The target is the Co-chaperone DjlA N-terminal domain-containing protein from Myxococcia.

Target sequence: MSLLDALKNLLDGSGTPAKAAGTADPLSDAVAAHMVDASEETRAVVTAIAGLLAAVAFADQEYSPAEERHVREELGRIHGLEAAGVDAICTVLSEGIGRVVSAGDQHWVRDLRKLTEREQRVEILEVLLDLAAADDELSMAETNYLRRLATALGLEQSEYNAAQARHRDKLSALK

Starting minibinder: SREEFDEEMRKSDEVFDREFERYLEENPEVAERYRKVAGDPREVAIFKAAFDREGPDYFTLEAYEEFRAQQ

In silico complex, binder last:
């Protein structure tokens, strides 16, 4: 065991579980490295959106290549995040999506409630629904997570159900 | 905090469960269908997820059966 390895463990919050990863946040680091001209607030919002996309994709504890492609597609639609930034975020997720999600989700929700308006949070929910429904109808796990997430974002159950209904209507029309 | 976040998640589940139980009381046909699966935790979770998607205003047994077929 090298001295460097021992120091890294000590500096990474020795004895700290993964939930304290706010001090070691590779998702936030990837966003910051690729949105250097953006404000800290914009970076925090983008990080939170990227994190919630990952959380929905990982809702059933699986992260398939299809889910990764859908996450990448949605990330590519974020204003100010170029292909290199999307690649960096996707690399972070491929290295340990479960750890990333479990470490950050309360921080992402907190940041969104602080930094966005209610209407923007409804739009974010609709983007998350797009991801979850990309191949099929929502799975049981995705439905459960999205309901809980909507509540944590300060939205009513009826707002969540209305967004679901709009998504089903859109899917039917596009068939 | 993690504790506050987890509490919000639990409250969401409690509100949902209460709404679902009320819906069953008000809709005997749905309650009868639910009773056929109530002994299987996975089937219960599927039924509840189908109701969760629609809410009381839009839920139908047809929508439930379609959702169930996808699971």
């Amino acid at each position: 065991m090298s001295l460097l390895d021992a120091l890294k463990n000590l500096l990474d919050g020795s004895g700290t579980p993964a939930k304290a990863a706010g001090t070691a946040d590779p998702l936030s680091d990837a966003v910051a490295a690729h949105m250097v001209d953006a404000s800290e607030e914009t970076r925090a919002v983008v990080t939170a959106i990227a994190g919630l996309l990952a959380a929905v994709a990982f809702a059933d504890q699986e992260y398939s290549p299809a889910e990764e492609r859908h996450v990448r597609e949605e990330l590519g639609r974020i204003h100010g995040l170029e292909a290199a930034g999307v690649d960096a975020i996707c690399t972070v997720l491929s290295e340990g999506i479960g750890r990333v999600v479990s470490a950050g989700d309360q921080h992402w929700v907190r940041d969104l409630r602080k930094l966005t308006e209610r209407e923007q949070r409804v739009e974010i929910l609709e983007v998350l629904l797009d991801l979850a429904a990309a191949d099929d109808e929502l799975s049981m796990a995705e439905t459960n997570y999205l309901r809980r997430l909507a509540t944590a974002l300060g939205l009513e159950q009826s707002e969540y159900n209305a967004a679901q209904a709009r998504h089903r209507d859109k899917l039917s029309a596009l068939k | 905090s993690r504790e506050e976040f987890d509490e919000e998640m639990r409250k969401s589940d409690e509100v949902f469960d209460r709404e679902f139980e009320r819906y069953l009381e008000e809709n005997p046909e749905v309650a009868e269908r639910y009773r056929k699966v109530a002994g299987d935790p996975r089937e219960v979770a599927i039924f509840k997820a189908a109701f969760d998607r629609e809410g009381p205003d839009y839920f139908t047994l047809e929508a439930y059966e379609e959702f169930r077929a996808q699971q």

All structures and effects on binding described here are computed predictions, not measurements.

## Variant 1: M9S/F67D

In the binder, Met9 on helix 1 rests against target Arg148, while Phe67 on helix 4 grazes target Leu138 and Met140. According to the prediction, M9S/F67D decreases binding. The variant cannot be placed reliably on the target. Losing nonpolar surface may be responsible, though the two edits cannot be separated. The starting design remains the parent, the best design so far.

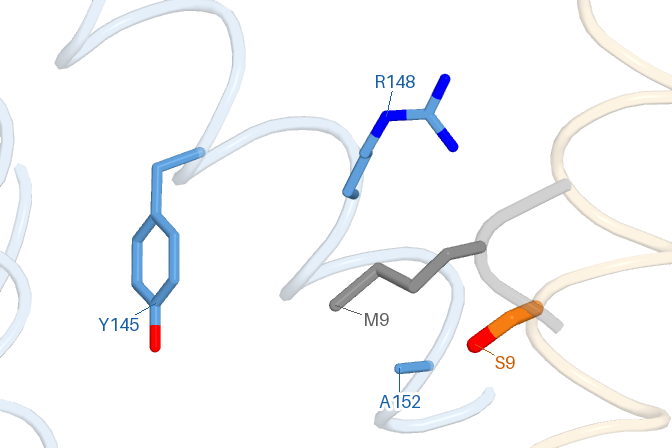
M9S beside target Tyr145, Arg148 and Ala152, with the old side chain gray, the new one orange and target residues blue. The close-ups each come from a single predicted structure, whose polar contacts are dashed; a bond that most other predictions lack is treated as absent in the text.

## Variant 2: R53Q

Binder Arg53, on helix 3, touches target Thr143, hydrogen-bonds through its backbone to Asn161 and lies near the similarly charged Arg168. With R53Q introduced, predicted binding is about the same, and the parent stays. Gln53 keeps the backbone bond, meets target Leu138 and hydrogen-bonds to Thr143. Relieving the charge repulsion apparently brings little net benefit.

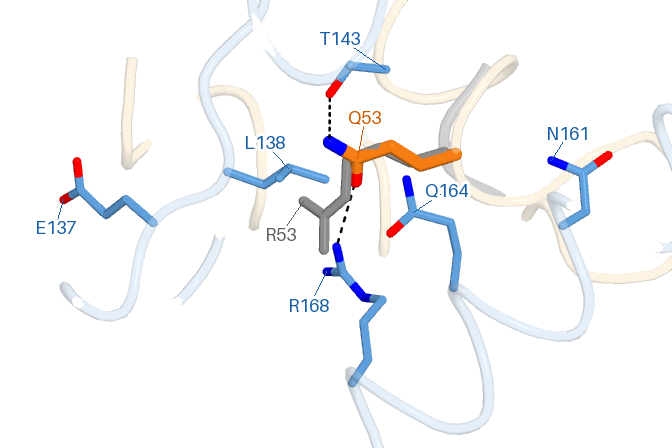
R53Q among target Glu137, Leu138, Thr143, Asn161, Gln164 and Arg168.

## Variant 3: D52T/G55Q

Binder Asp52, on helix 3, lies against target Thr143, forms a salt bridge with Arg147 and hydrogen-bonds to Gln157 and Asn161. The binder's loop residue Gly55 skims target Asn161. The computed verdict on D52T/G55Q is essentially unchanged binding, so neither edit is kept. Thr52 contacts target Thr143, Arg147 and Tyr160, while Gln55 bonds to the backbone of target Asn161. These gains may offset the lost salt bridge.

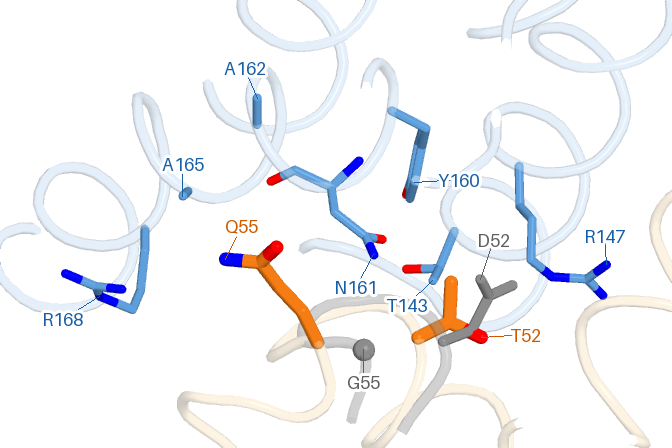
D52T/G55Q with target residues including Thr143, Arg147, Tyr160 and Asn161.

## Variant 4: F5E/D13W

On binder helix 1, Phe5 nestles among target Asp105, Gln106, Val109 and Ala152, and Asp13 pairs with target Arg147 and Arg148. Next to the parent, this variant is predicted to bind worse, and it is dropped. No dependable arrangement of the complex emerges. Either edit could hurt: one puts charge on a partly nonpolar patch, and the other removes the arginines' shared partner.

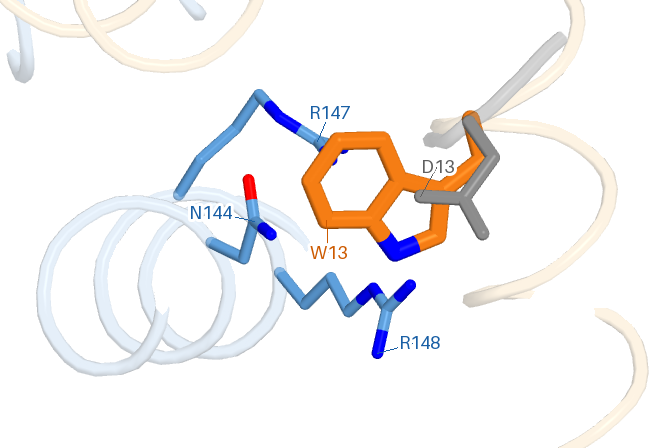
D13W laid onto the parent's pose, with target Asn144, Arg147 and Arg148.

## Variant 5: K36E/D57E

Neither Lys36 on binder helix 2 nor Asp57 in a binder loop makes lasting contact with the target. The binder bearing K36E/D57E is expected to stick about as well as the parent, which is retained. Neither glutamate engages the target, which probably explains why even a charge reversal is tolerated.

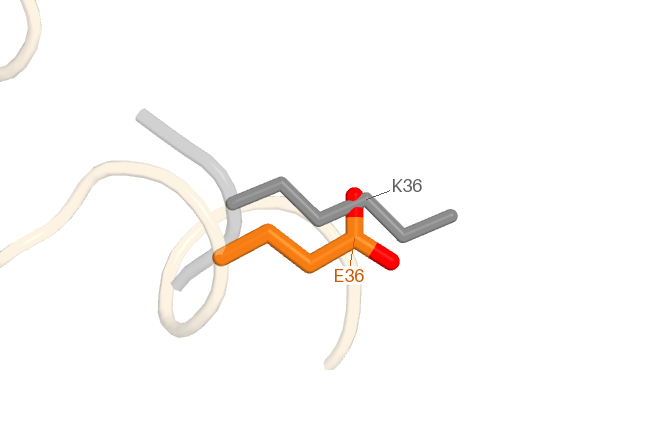
K36E, with no target residue near enough to draw.

## Variant 6: D52S

This edit shortens binder Asp52, the partner of target Thr143, Arg147, Gln157 and Asn161, and removes its charge. Following D52S, the complex shows improved predicted binding, and the variant becomes the parent. Ser52 makes a hydrogen bond to target Arg147, and binder Arg53 no longer has its charge close to target Arg168. Since threonine brought no gain alongside G55Q, small size may matter more here than neutrality alone.

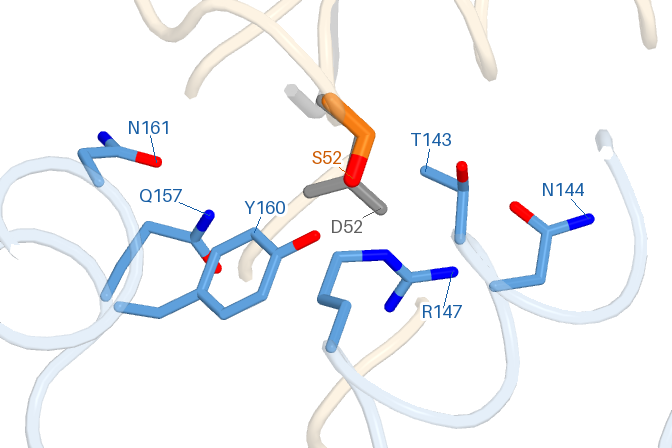
D52S with target Thr143, Asn144, Arg147, Gln157, Tyr160 and Asn161.

## Variant 7: S12W/E19S

On binder helix 1, Ser12 hydrogen-bonds to target Arg147 and Thr151 and sits against Arg148. Binder Glu19, further along, only brushes target Gln157 and Asn161. According to the model, S12W/E19S greatly decreases binding, so the parent stands. The binder's placement becomes uncertain. Tryptophan probably cannot fit where serine sat so snugly, although E19S may contribute.

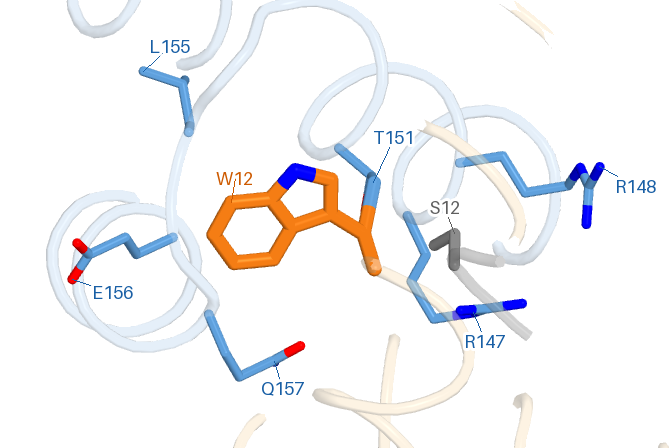
S12W with target residues including Arg147, Arg148, Thr151 and Gln157.

## Variant 8: D13Y/F67Q

Binder Asp13 bridges target Arg147 and Arg148, and in this parent Phe67 leans on target Leu138 and Met140. If D13Y/F67Q is introduced, the forecast is impaired binding, and the pair is discarded. Tyr13 only grazes target Asn144, and Gln67 has no persistent partner. The binder shifts, and its Arg2 and Phe5 lose target Asp105. As with tryptophan, an aromatic at position 13 seems a poor substitute for the charge, but neither variant isolates that edit.

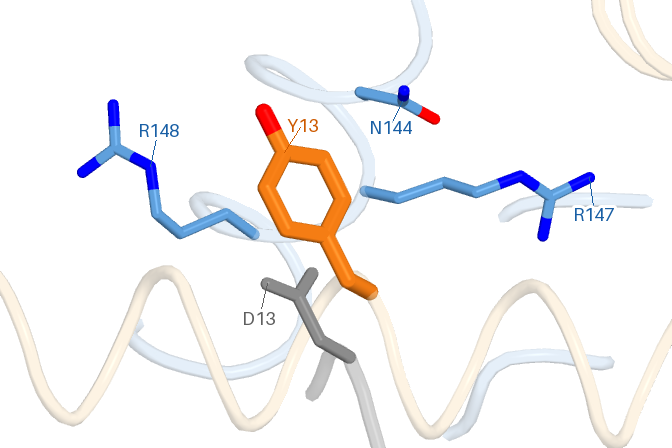
D13Y with target Asn144, Arg147 and Arg148.

## Variant 9: Y23F/E54Y

Tyr23, on binder helix 1, has no stable target contact, while Glu54 on helix 3 lies against target Arg168 in a salt bridge. The predicted verdict on Y23F/E54Y is greatly improved binding, and both edits pass into the parent.

Tyr54 rests on target Arg168. Binder Ser52 gains a hydrogen bond to target Tyr160, and binder Arg53 gains bonds to target Gln164 and Arg168. An aromatic ring offers arginine's flat, charged group a broad surface, which may help seat this helix. Phe23 still does not engage the target, but its share of the gain is unknown.

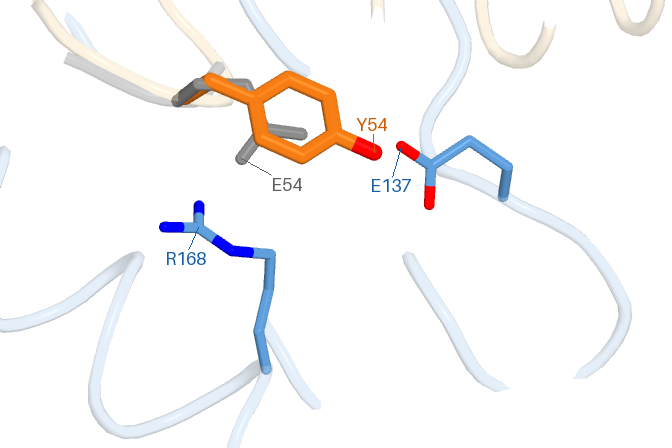
E54Y with target Glu137 and Arg168.

## Variant 10: S52E

Binder Ser52 now hydrogen-bonds to target Tyr160 through both side chain and backbone. Next to the parent, the S52E variant binds far worse in the model and is set aside. Glu52 trades those bonds for contacts with target Thr143, Asn144 and Arg147, including a salt bridge, while binder Arg53 loses a salt bridge to target Glu137. The longer side chain likely disturbs its neighbors, consistent with a preference for a small residue here.

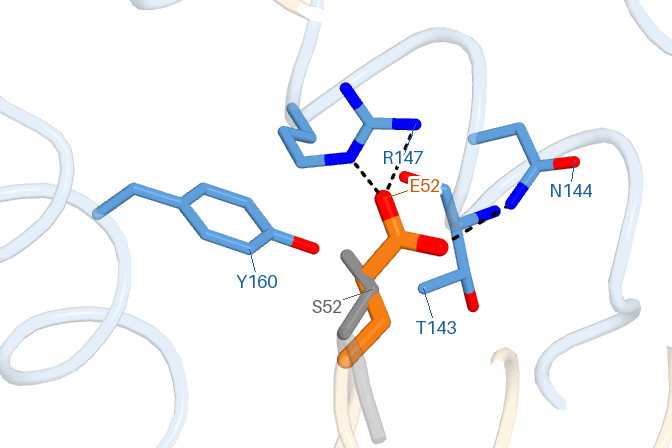
S52E with target Thr143, Asn144, Arg147 and Tyr160.

## Variant 11: R42E

Arg42, on binder helix 3, has no regular partner on the target. The binder bearing R42E is predicted to hold about as well as the parent, and the edit is not kept. Glu42 just reaches target Met140, so the position is probably too peripheral to matter much.

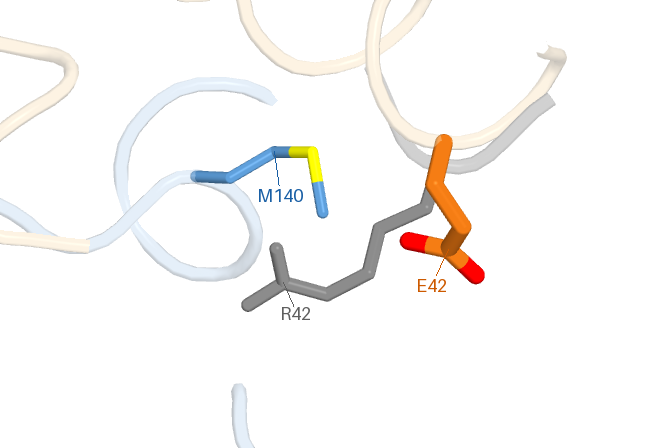
R42E with target Met140.

## Variant 12: E19F

Binder Glu19, on helix 1, makes only glancing contact with target Gln157 and Asn161. Following E19F, modelled binding is severely impaired, and the parent stays. Phe19 settles against target Gln157, but binder Arg2, Ser52 and Gln71 each lose a hydrogen bond to the target. A bulky ring against this polar surface may nudge the whole binder out of position.

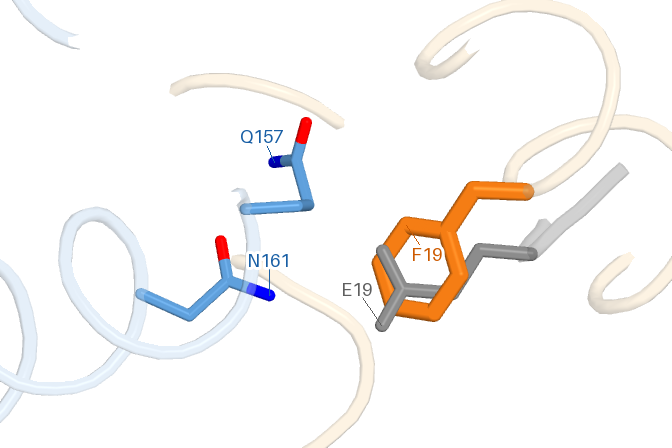
E19F with target Gln157 and Asn161.

## Variant 13: V37I/L61P

In the binder, Val37 lies on helix 2 and Leu61 on helix 4, neither in sustained contact with the target. According to the prediction, V37I/L61P increases binding, making this the new parent. Ile37 and Pro61 also stay off the interface, so contacts do not explain the gain. An effect on the binder's own fold is possible.

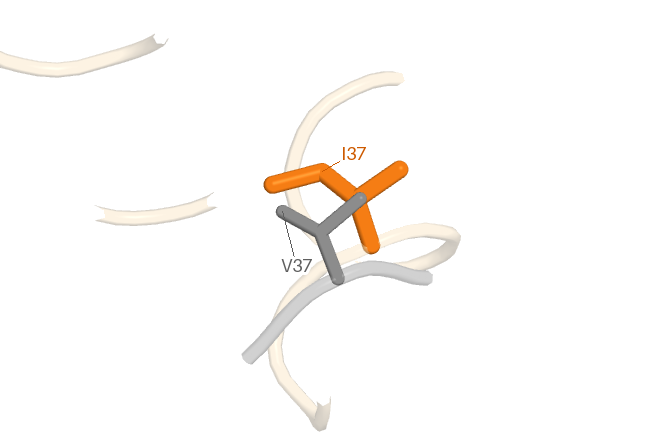
V37I, with no target residue close enough to show.

## Variant 14: D13E

This edit keeps the charge of binder Asp13, which pairs with target Arg147 and Arg148, and lengthens it by one carbon. If D13E is introduced, the expected result is a large impairment, so aspartate stays. Glu13 pairs only with target Arg147. Binder Glu8 gains a salt bridge to target Arg113, but binder Arg2 loses its bonds to target Ser102, Asp105 and Gln106. Position 13 appears to need a particular reach as well as a negative charge.

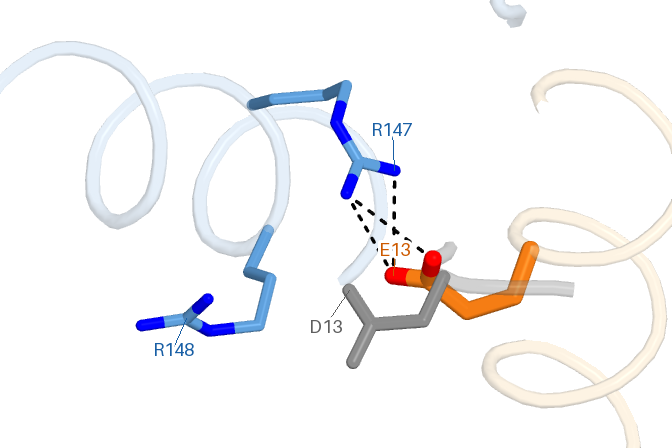
D13E with target Arg147 and Arg148.

## Variant 15: F16L/R53F

Binder Phe16, on helix 1, lies against target Arg147. Binder Arg53 now pairs with target Glu137, touches Leu138 and hydrogen-bonds to Gln164 and Arg168. The computed verdict on F16L/R53F is sharply reduced binding, and the parent is retained. Leu16 still meets target Arg147. Phe53 touches target Leu138, Gln164 and Arg168 without the polar bonds, and binder Ser52 lets go of target Tyr160. Losing this network is a plausible cause, but glutamine was tolerated at position 53 in an earlier parent, so the ring's shape or F16L may matter too.

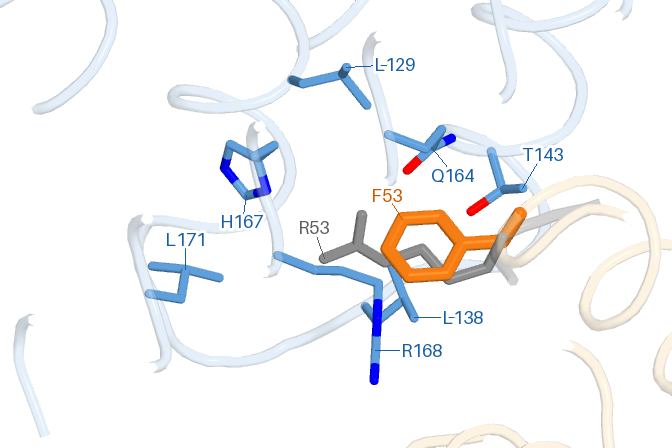
R53F with target residues including Leu138, Thr143, Gln164 and Arg168.

## The resulting design

The best design carries Y23F/V37I/D52S/E54Y/L61P and is predicted to bind far better than the start, with a confidently modelled interface.

Final sequence: SREEFDEEMRKSDEVFDREFERFLEENPEVAERYRKIAGDPREVAIFKAAFSRYGPDYFTPEAYEEFRAQQ

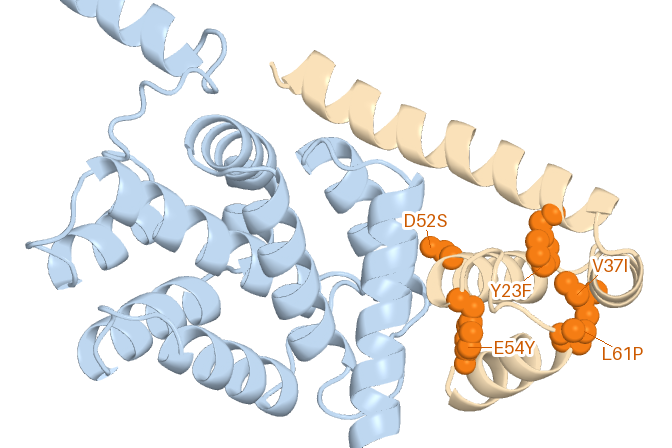
The final complex, with the target pale blue, the binder pale orange and side chains that differ from the start as orange spheres.

## What this target wants

On binder helix 1, the predictions favor a short acid, Asp13, bridging target Arg147 and Arg148, and probably a small polar residue, Ser12, beside target Thr151. Binder Met9 and Phe16 supply nonpolar surface against those arginines, while Arg2 and Phe5 hold the patch around target Asp105.

On helix 3, they favor a small Ser52 bonding to target Tyr160 and an aromatic Tyr54 against target Arg168, the latter tested only with Y23F. Binder Arg53 links to target Glu137 and Gln164, and the nonpolar Ile46 and Ala49 cover target Met140.

The predictions argue against longer side chains at binder positions 13 and 52, glutamate especially, and against phenylalanine at 19. Paired edits also caution against bulk at 12, charge at 5, a shortened side chain at 9 and an aromatic at 53. They give no reason to value a new salt bridge that costs the contacts around it.